The target is a bacterial YgjP-like metallopeptidase domain-containing protein.

Target sequence: MSKWKDKYEFKKEVVKYADKLDVTFKRISVRPMSRKWASCSTDGNLNFNDELIEMDKKLGRYVIVHELLHFHYPNHGKLWKSLMRAYLGDYEKLEKQLKSISCR

Starting nanobody binder, numbered sequentially rather than by an antibody scheme: QVQLVESGGGLVQAGGSLRLSCGASGTDLSNFNVGWYRQASGKQRELVASIAIGGYTFYADSVKGRFTISRDNAKNTVYLQMNSLKPEDTAVYYCKAFTSRGGIRYTYWGQGTQVTVSS

The predicted pose of the binder on its target:
Amino acid sequence: MSKWKDKYEFKKEVVKYADKLDVTFKRISVRPMSRKWASCSTDGNLNFNDELIEMDKKLGRYVIVHELLHFHYPNHGKLWKSLMRAYLGDYEKLEKQLKSISCR
Amino acid sequence: QVQLVESGGGLVQAGGSLRLSCGASGTDLSNFNVGWYRQASGKQRELVASIAIGGYTFYADSVKGRFTISRDNAKNTVYLQMNSLKPEDTAVYYCKAFTSRGGIRYTYWGQGTQVTVSS
């Protein structure tokens, strides 16, 4: 429905969810990426594919929450799924939508 | 022991300004993300502003352009400058600091400071 205004707005959303999820990070980058929507280095550098800026905000939020939750929950277990649902609702629909969009 | 102490609250007329301080003892806030939350009577506590270790900030839409969060590592203190205050800003304001070391989360909350904005 709604789209990101710019990379700045996207990064502010990352900070919001990081606070809510008690996730510490070193740096946020929104940049071109191949075959990935996001990544996190062991040093806490968060990278997000800049193609997300052109998409519905719900898809970007899915990617943000997904990456941040892995700081505490390294796999897609019951607790991870429960938190994904609490923050995003029907996140499986969003996951399916993202898989249908090829990133380069 | 880690302790967060909020100060700077009080009674102020609409349009006025206050500066809240969150001072820490027992730890170095430079290694923490810090957020200001507020809770109005009968409402859920909400995130108002946040500042990450790297200096990244977030502001709730209701306070954008009026509130500024800042960090002074030399004083081990985080501030919330609140300008153009409205009666709707009346709440108890809480400081939250959190970090992660070795996979363990450390989260601390202050006791809160009351802000009352009269019309």

All structures and binding outcomes here are computed predictions, and none has been measured.

Q: The starting binder is the first parent. What does F98A do to it?

A: Predicted binding is much weaker. F98, in CDR3, lies against target D19, D22 and V23, and with alanine there is no reliable docked structure. A methyl group probably leaves too much of that surface uncovered. The parent stays.

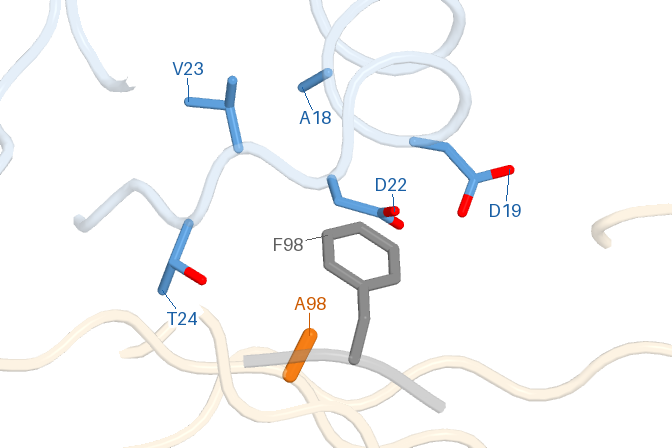
F98A beside target D19, D22 and V23, with the old side chain gray, the new one orange and target residues blue. Only one of the repeated predictions is pictured each time, with dashes for its possible hydrogen bonds; the text counts only contacts that most of the models share.

Q: How does I53W/F98I compare with the parent?

A: It comes out far behind in the prediction and is dropped. I53, in CDR2, rested on target T24, and F98 covered the adjoining stretch. The new complex cannot be modelled with confidence, so either the added bulk at 53 or the lost ring at 98 could be responsible.

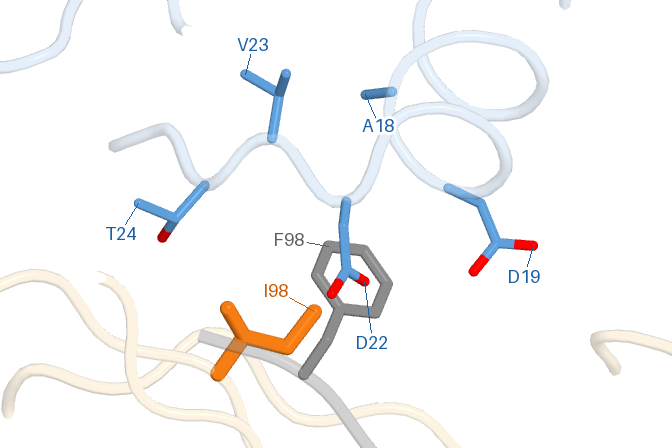
F98I with target D19, D22, V23 and T24.

Q: What happens with I53V?

A: Predicted binding is stronger, and this design becomes the parent. Isoleucine leaned on target T24, whereas valine, one carbon smaller, only grazes F25 and K26. The binder's framework residue L47 also gains contact with target K20. The smaller side chain may let the binder settle more comfortably.

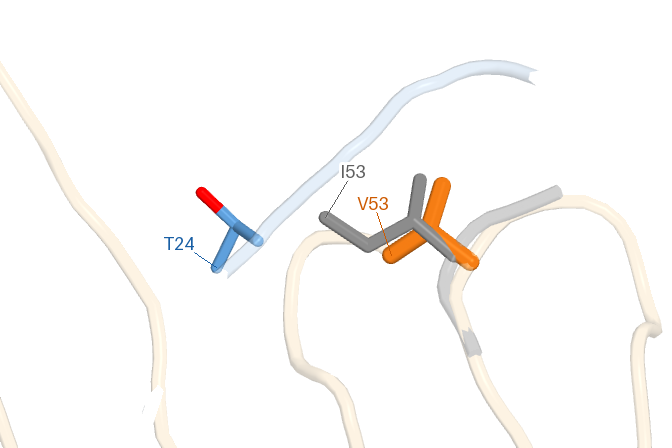
I53V next to target T24.

Q: How does Y56D/F58Y/F98H fare?

A: It comes out ahead in the prediction and is carried forward. In CDR2, Y56 lay across target V15, F25, R27 and I28 and hydrogen-bonded to the I28 backbone; D56 instead forms a salt bridge with R27. The ring at 58 keeps target V15 and trades K16 for K11. H98 gives up target D19 but still covers D22, V23 and T24, adding hydrogen bonds to T24. A polar ring plausibly suits this partly polar loop.

The binder also shifts: its N33 meets target T24, V53 and G54 engage target K26, and L47 loses its contacts. No single mutation can be credited.

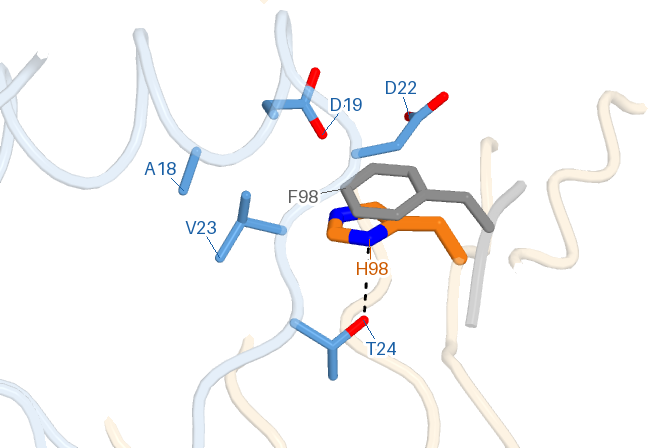
F98H with target D19, D22, V23 and T24.

Q: What is the effect of Y58T on this parent?

A: Predicted binding becomes much weaker, so Y58 stays. Tyrosine spans K11 and V15 on a target helix, while threonine reaches only V15. The binder's T99 gains a backbone hydrogen bond to target T24, which apparently cannot make up for the ring.

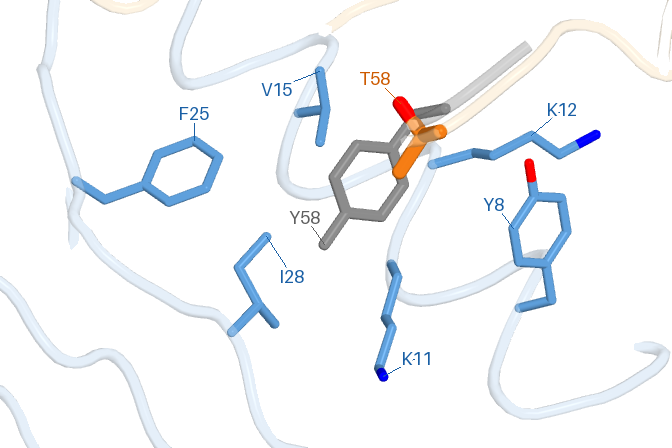
Y58T near target K11 and V15.

Q: And Y58M?

A: This design falls far behind in the prediction and is set aside. Methionine keeps target V15 and touches K12 in place of K11, while binder D56 gains a hydrogen bond to the target's I28 backbone. Taken with threonine, this suggests that a flat, rigid ring fits the helix better than either a short or a flexible side chain.

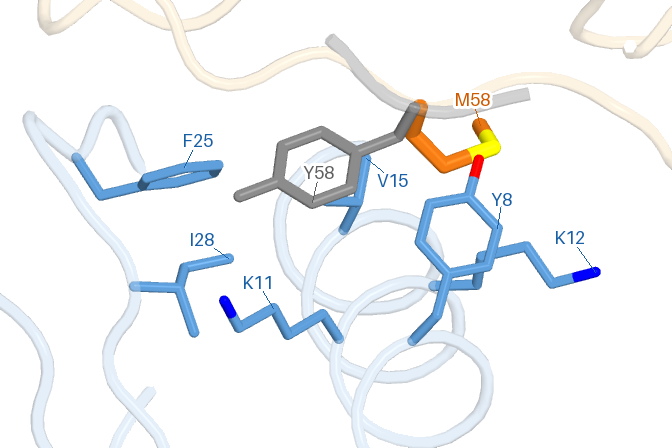
Y58M near target K11, K12 and V15.

Q: Where does A52W/G54Y stand?

A: Predicted binding is far weaker, and the parent is kept. In CDR2, A52 sat against target F25, and G54 made a backbone-to-backbone hydrogen bond with K26. Now W52 reaches target K11, V15 and I28, and Y54 contacts and hydrogen-bonds to R27. The binder moves, losing V53's contact with target K26, and D56 switches its salt bridge from target R27 to K11. The two large rings may push CDR2 out of a close fit, though their effects cannot be separated.

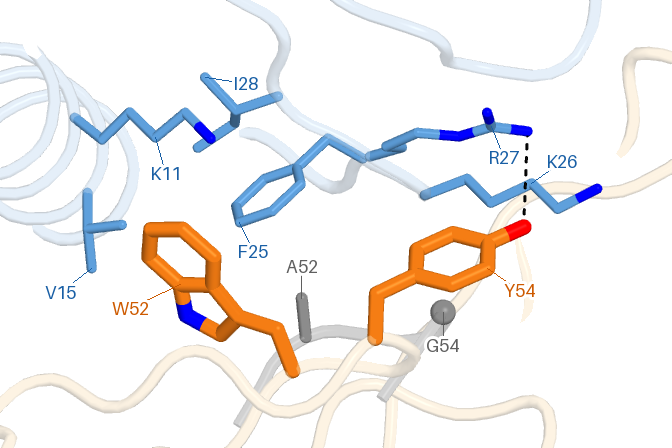
A52W/G54Y with target K11, V15, F25, K26, R27 and I28.

Q: What comes of N33G/V53F/T107W?

A: The prediction puts it far behind, and it is discarded. In the parent, N33 of CDR1 touches target T24, V53 touches K26, and T107 of CDR3 hydrogen-bonds to D22. No trustworthy complex emerges after the mutations, so the cost of removing one side chain cannot be told from that of enlarging two.

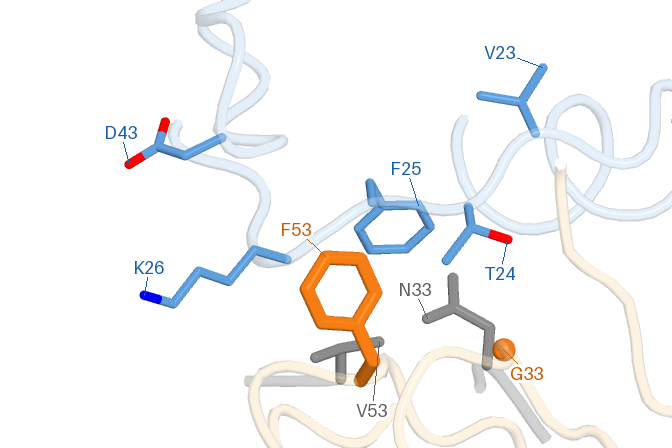
V53F and N33G near target T24, F25 and K26.

Q: How does N33M/S100N do?

A: It comes out ahead in the prediction and is the new parent. N33 touched target T24, while M33 lies against V15, A18, D19 and F25, a largely nonpolar patch that should suit methionine. N100, in CDR3, only brushes the target, much as serine did.

The binder shifts again. L47 regains target K16, D19 and K20, while the salt bridge from D56 to target R27, Y58's contact with target K11 and Y59's backbone hydrogen bond to target Y8 disappear. The contacts point to M33, but it is never tried alone.

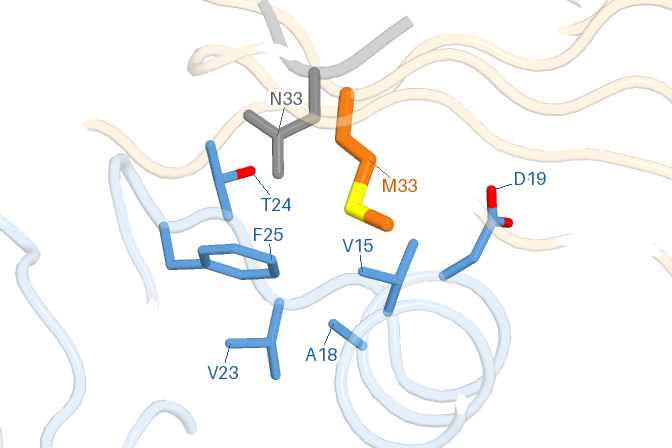
N33M with target V15, A18, D19 and F25.

Q: What does Y58M do in this background?

A: Predicted binding is again much weaker, and tyrosine is retained. Y58 now rests on target V15 and K16. M58 touches Y8, K11, K12 and V15, but binder M33 lets go of target V15, A18 and D19 and meets T24 instead. Touching more residues at one position may be a poor trade when it unseats a neighbor.

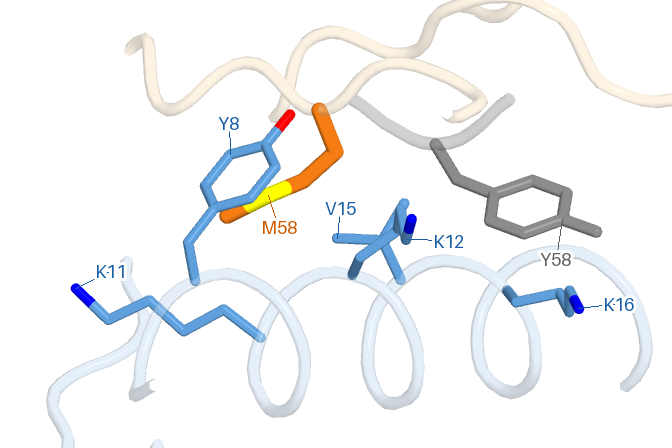
Y58M with target Y8, K11, K12, V15 and K16.

Q: What about D28T?

A: Predicted binding is about the same, so the parent stands. Neither aspartate nor threonine at this CDR1 position makes lasting contact with the target, which probably explains why removing the charge matters so little.

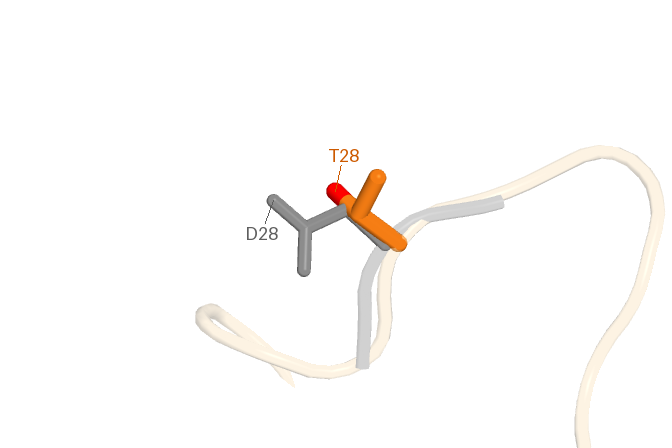
D28T, with no target residue close enough to draw.

Q: How does T107D compare?

A: It comes out far behind in the prediction and is not kept. Threonine hydrogen-bonds to target D22, whereas aspartate puts a negative charge beside that acidic side chain. Repulsion is the likely cause.

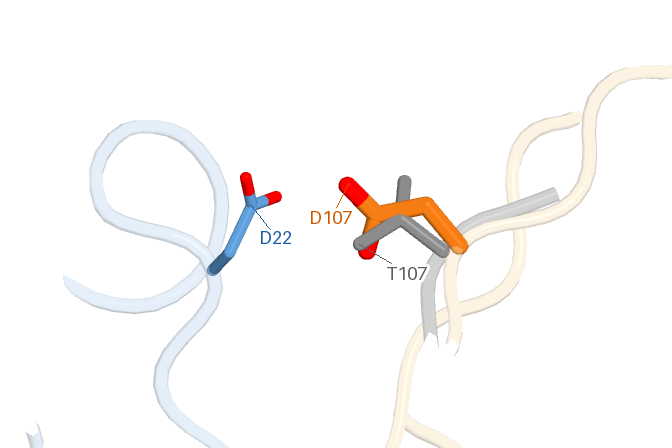
T107D beside target D22.

Q: And D28T/T107V?

A: The prediction has it roughly level with the parent, which remains in place. T28 is still away from the target. Valine, shaped like threonine but lacking its hydroxyl, rests against target D22, and binder N100 gains hydrogen bonds to target D22 and T24. The hydrogen bond from 107 thus seems replaceable, which supports charge as the problem with aspartate.

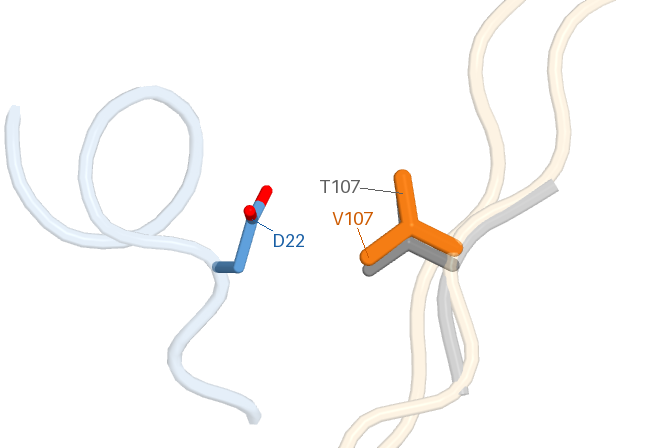
T107V beside target D22.

Q: What is the result of S50Y?

A: Predicted binding is weaker, so serine stays. S50, in CDR2, touches and hydrogen-bonds to target D19. Tyrosine touches V15 and D19 but loses that bond, and binder M33 loses target V15, A18 and D19. The ring may crowd methionine out, and the regained contacts of binder Y58 and Y59 with target K11 and Y8 do not appear to compensate.

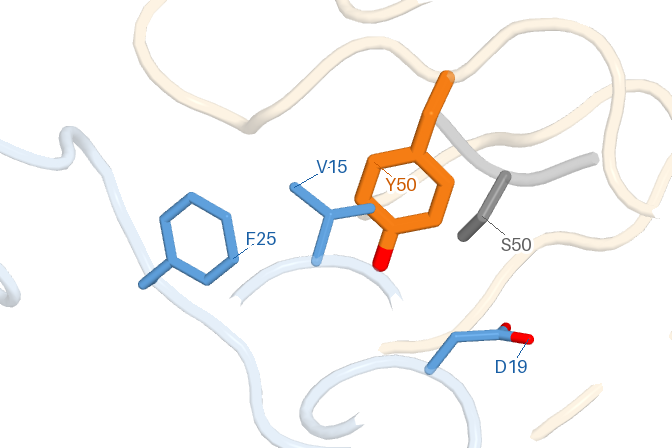
S50Y with target V15, D19 and F25.

Q: How does V34R/S50N/D56K fare?

A: It lands far behind in the prediction and is dropped. V34, in CDR1, only grazed target D19, S50 hydrogen-bonded to it, and D56 lay against target I28. The new design has no dependable docked structure, so contacts cannot explain the result. Arginine might disturb the nanobody's core, asparagine might fit D19 poorly, or lysine might be repelled by target R27.

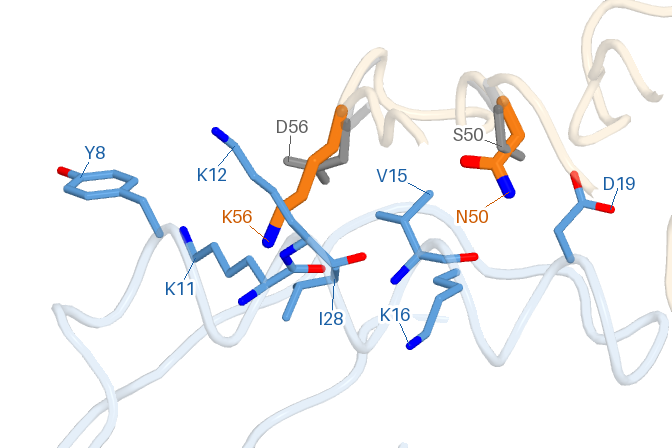
D56K and S50N laid onto the parent's pose, near target V15, D19 and I28.

Q: What does D28T/F32Y do?

A: Predicted binding is essentially unchanged, and the parent is kept. Neither CDR1 position holds a steady contact with the target before or after, so little effect is expected.

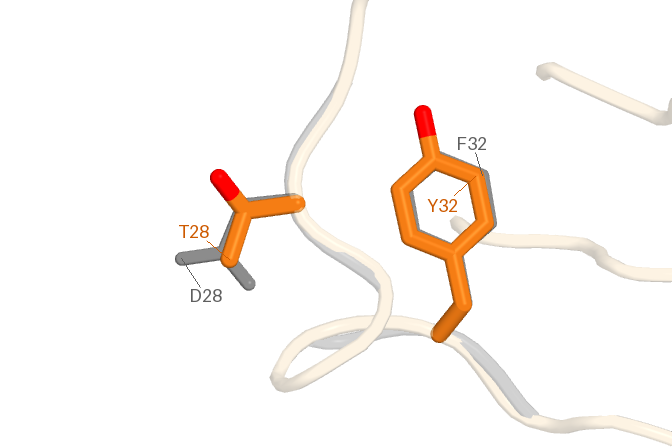
D28T/F32Y, with no target residue near enough to show.

The best design overall is N33M/I53V/Y56D/F58Y/F98H/S100N. It has a confidently modelled interface, and its predicted binding is far stronger than the starting binder's.

Final sequence: QVQLVESGGGLVQAGGSLRLSCGASGTDLSNFMVGWYRQASGKQRELVASIAVGGDTYYADSVKGRFTISRDNAKNTVYLQMNSLKPEDTAVYYCKAHTNRGGIRYTYWGQGTQVTVSS

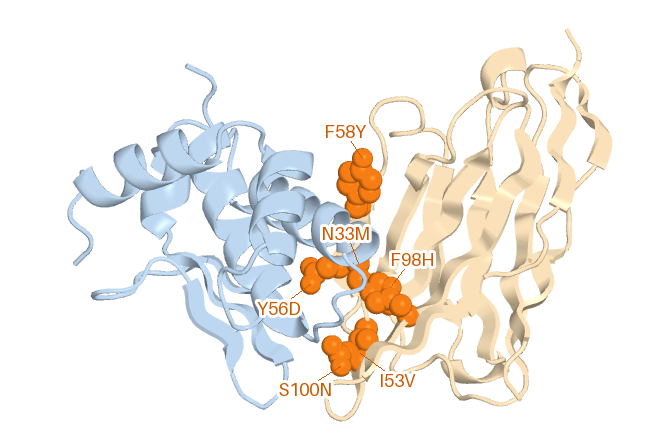
The whole final complex, with the target pale blue, the binder pale orange and side chains that differ from the start as orange spheres.

For this target, the predictions favor polar partners around its acidic D19 and D22. Binder Y37 and S50 hydrogen-bond to D19, and K96 forms salt bridges with both, while R105 hydrogen-bonds to target H72 and Y73. Of these, only S50 is varied, and it does better than tyrosine. Position 107, beside target D22, accepts a small neutral side chain, threonine or valine.

Along the target's helix, the predictions favor an aromatic ring at binder 58, against V15 and K16, with L47 nearby and methionine at 33 reaching toward A18 and F25. The best designs also keep a ring at 98, over the target's D22 to T24 loop, and small residues at 52 to 54, where the G54 backbone pairs with target K26.

The predictions argue against a negative charge at 107, threonine or methionine at 58, alanine at 98 and tyrosine at 50. Large rings at 52 to 54 also look risky, although they appear only in combined mutations.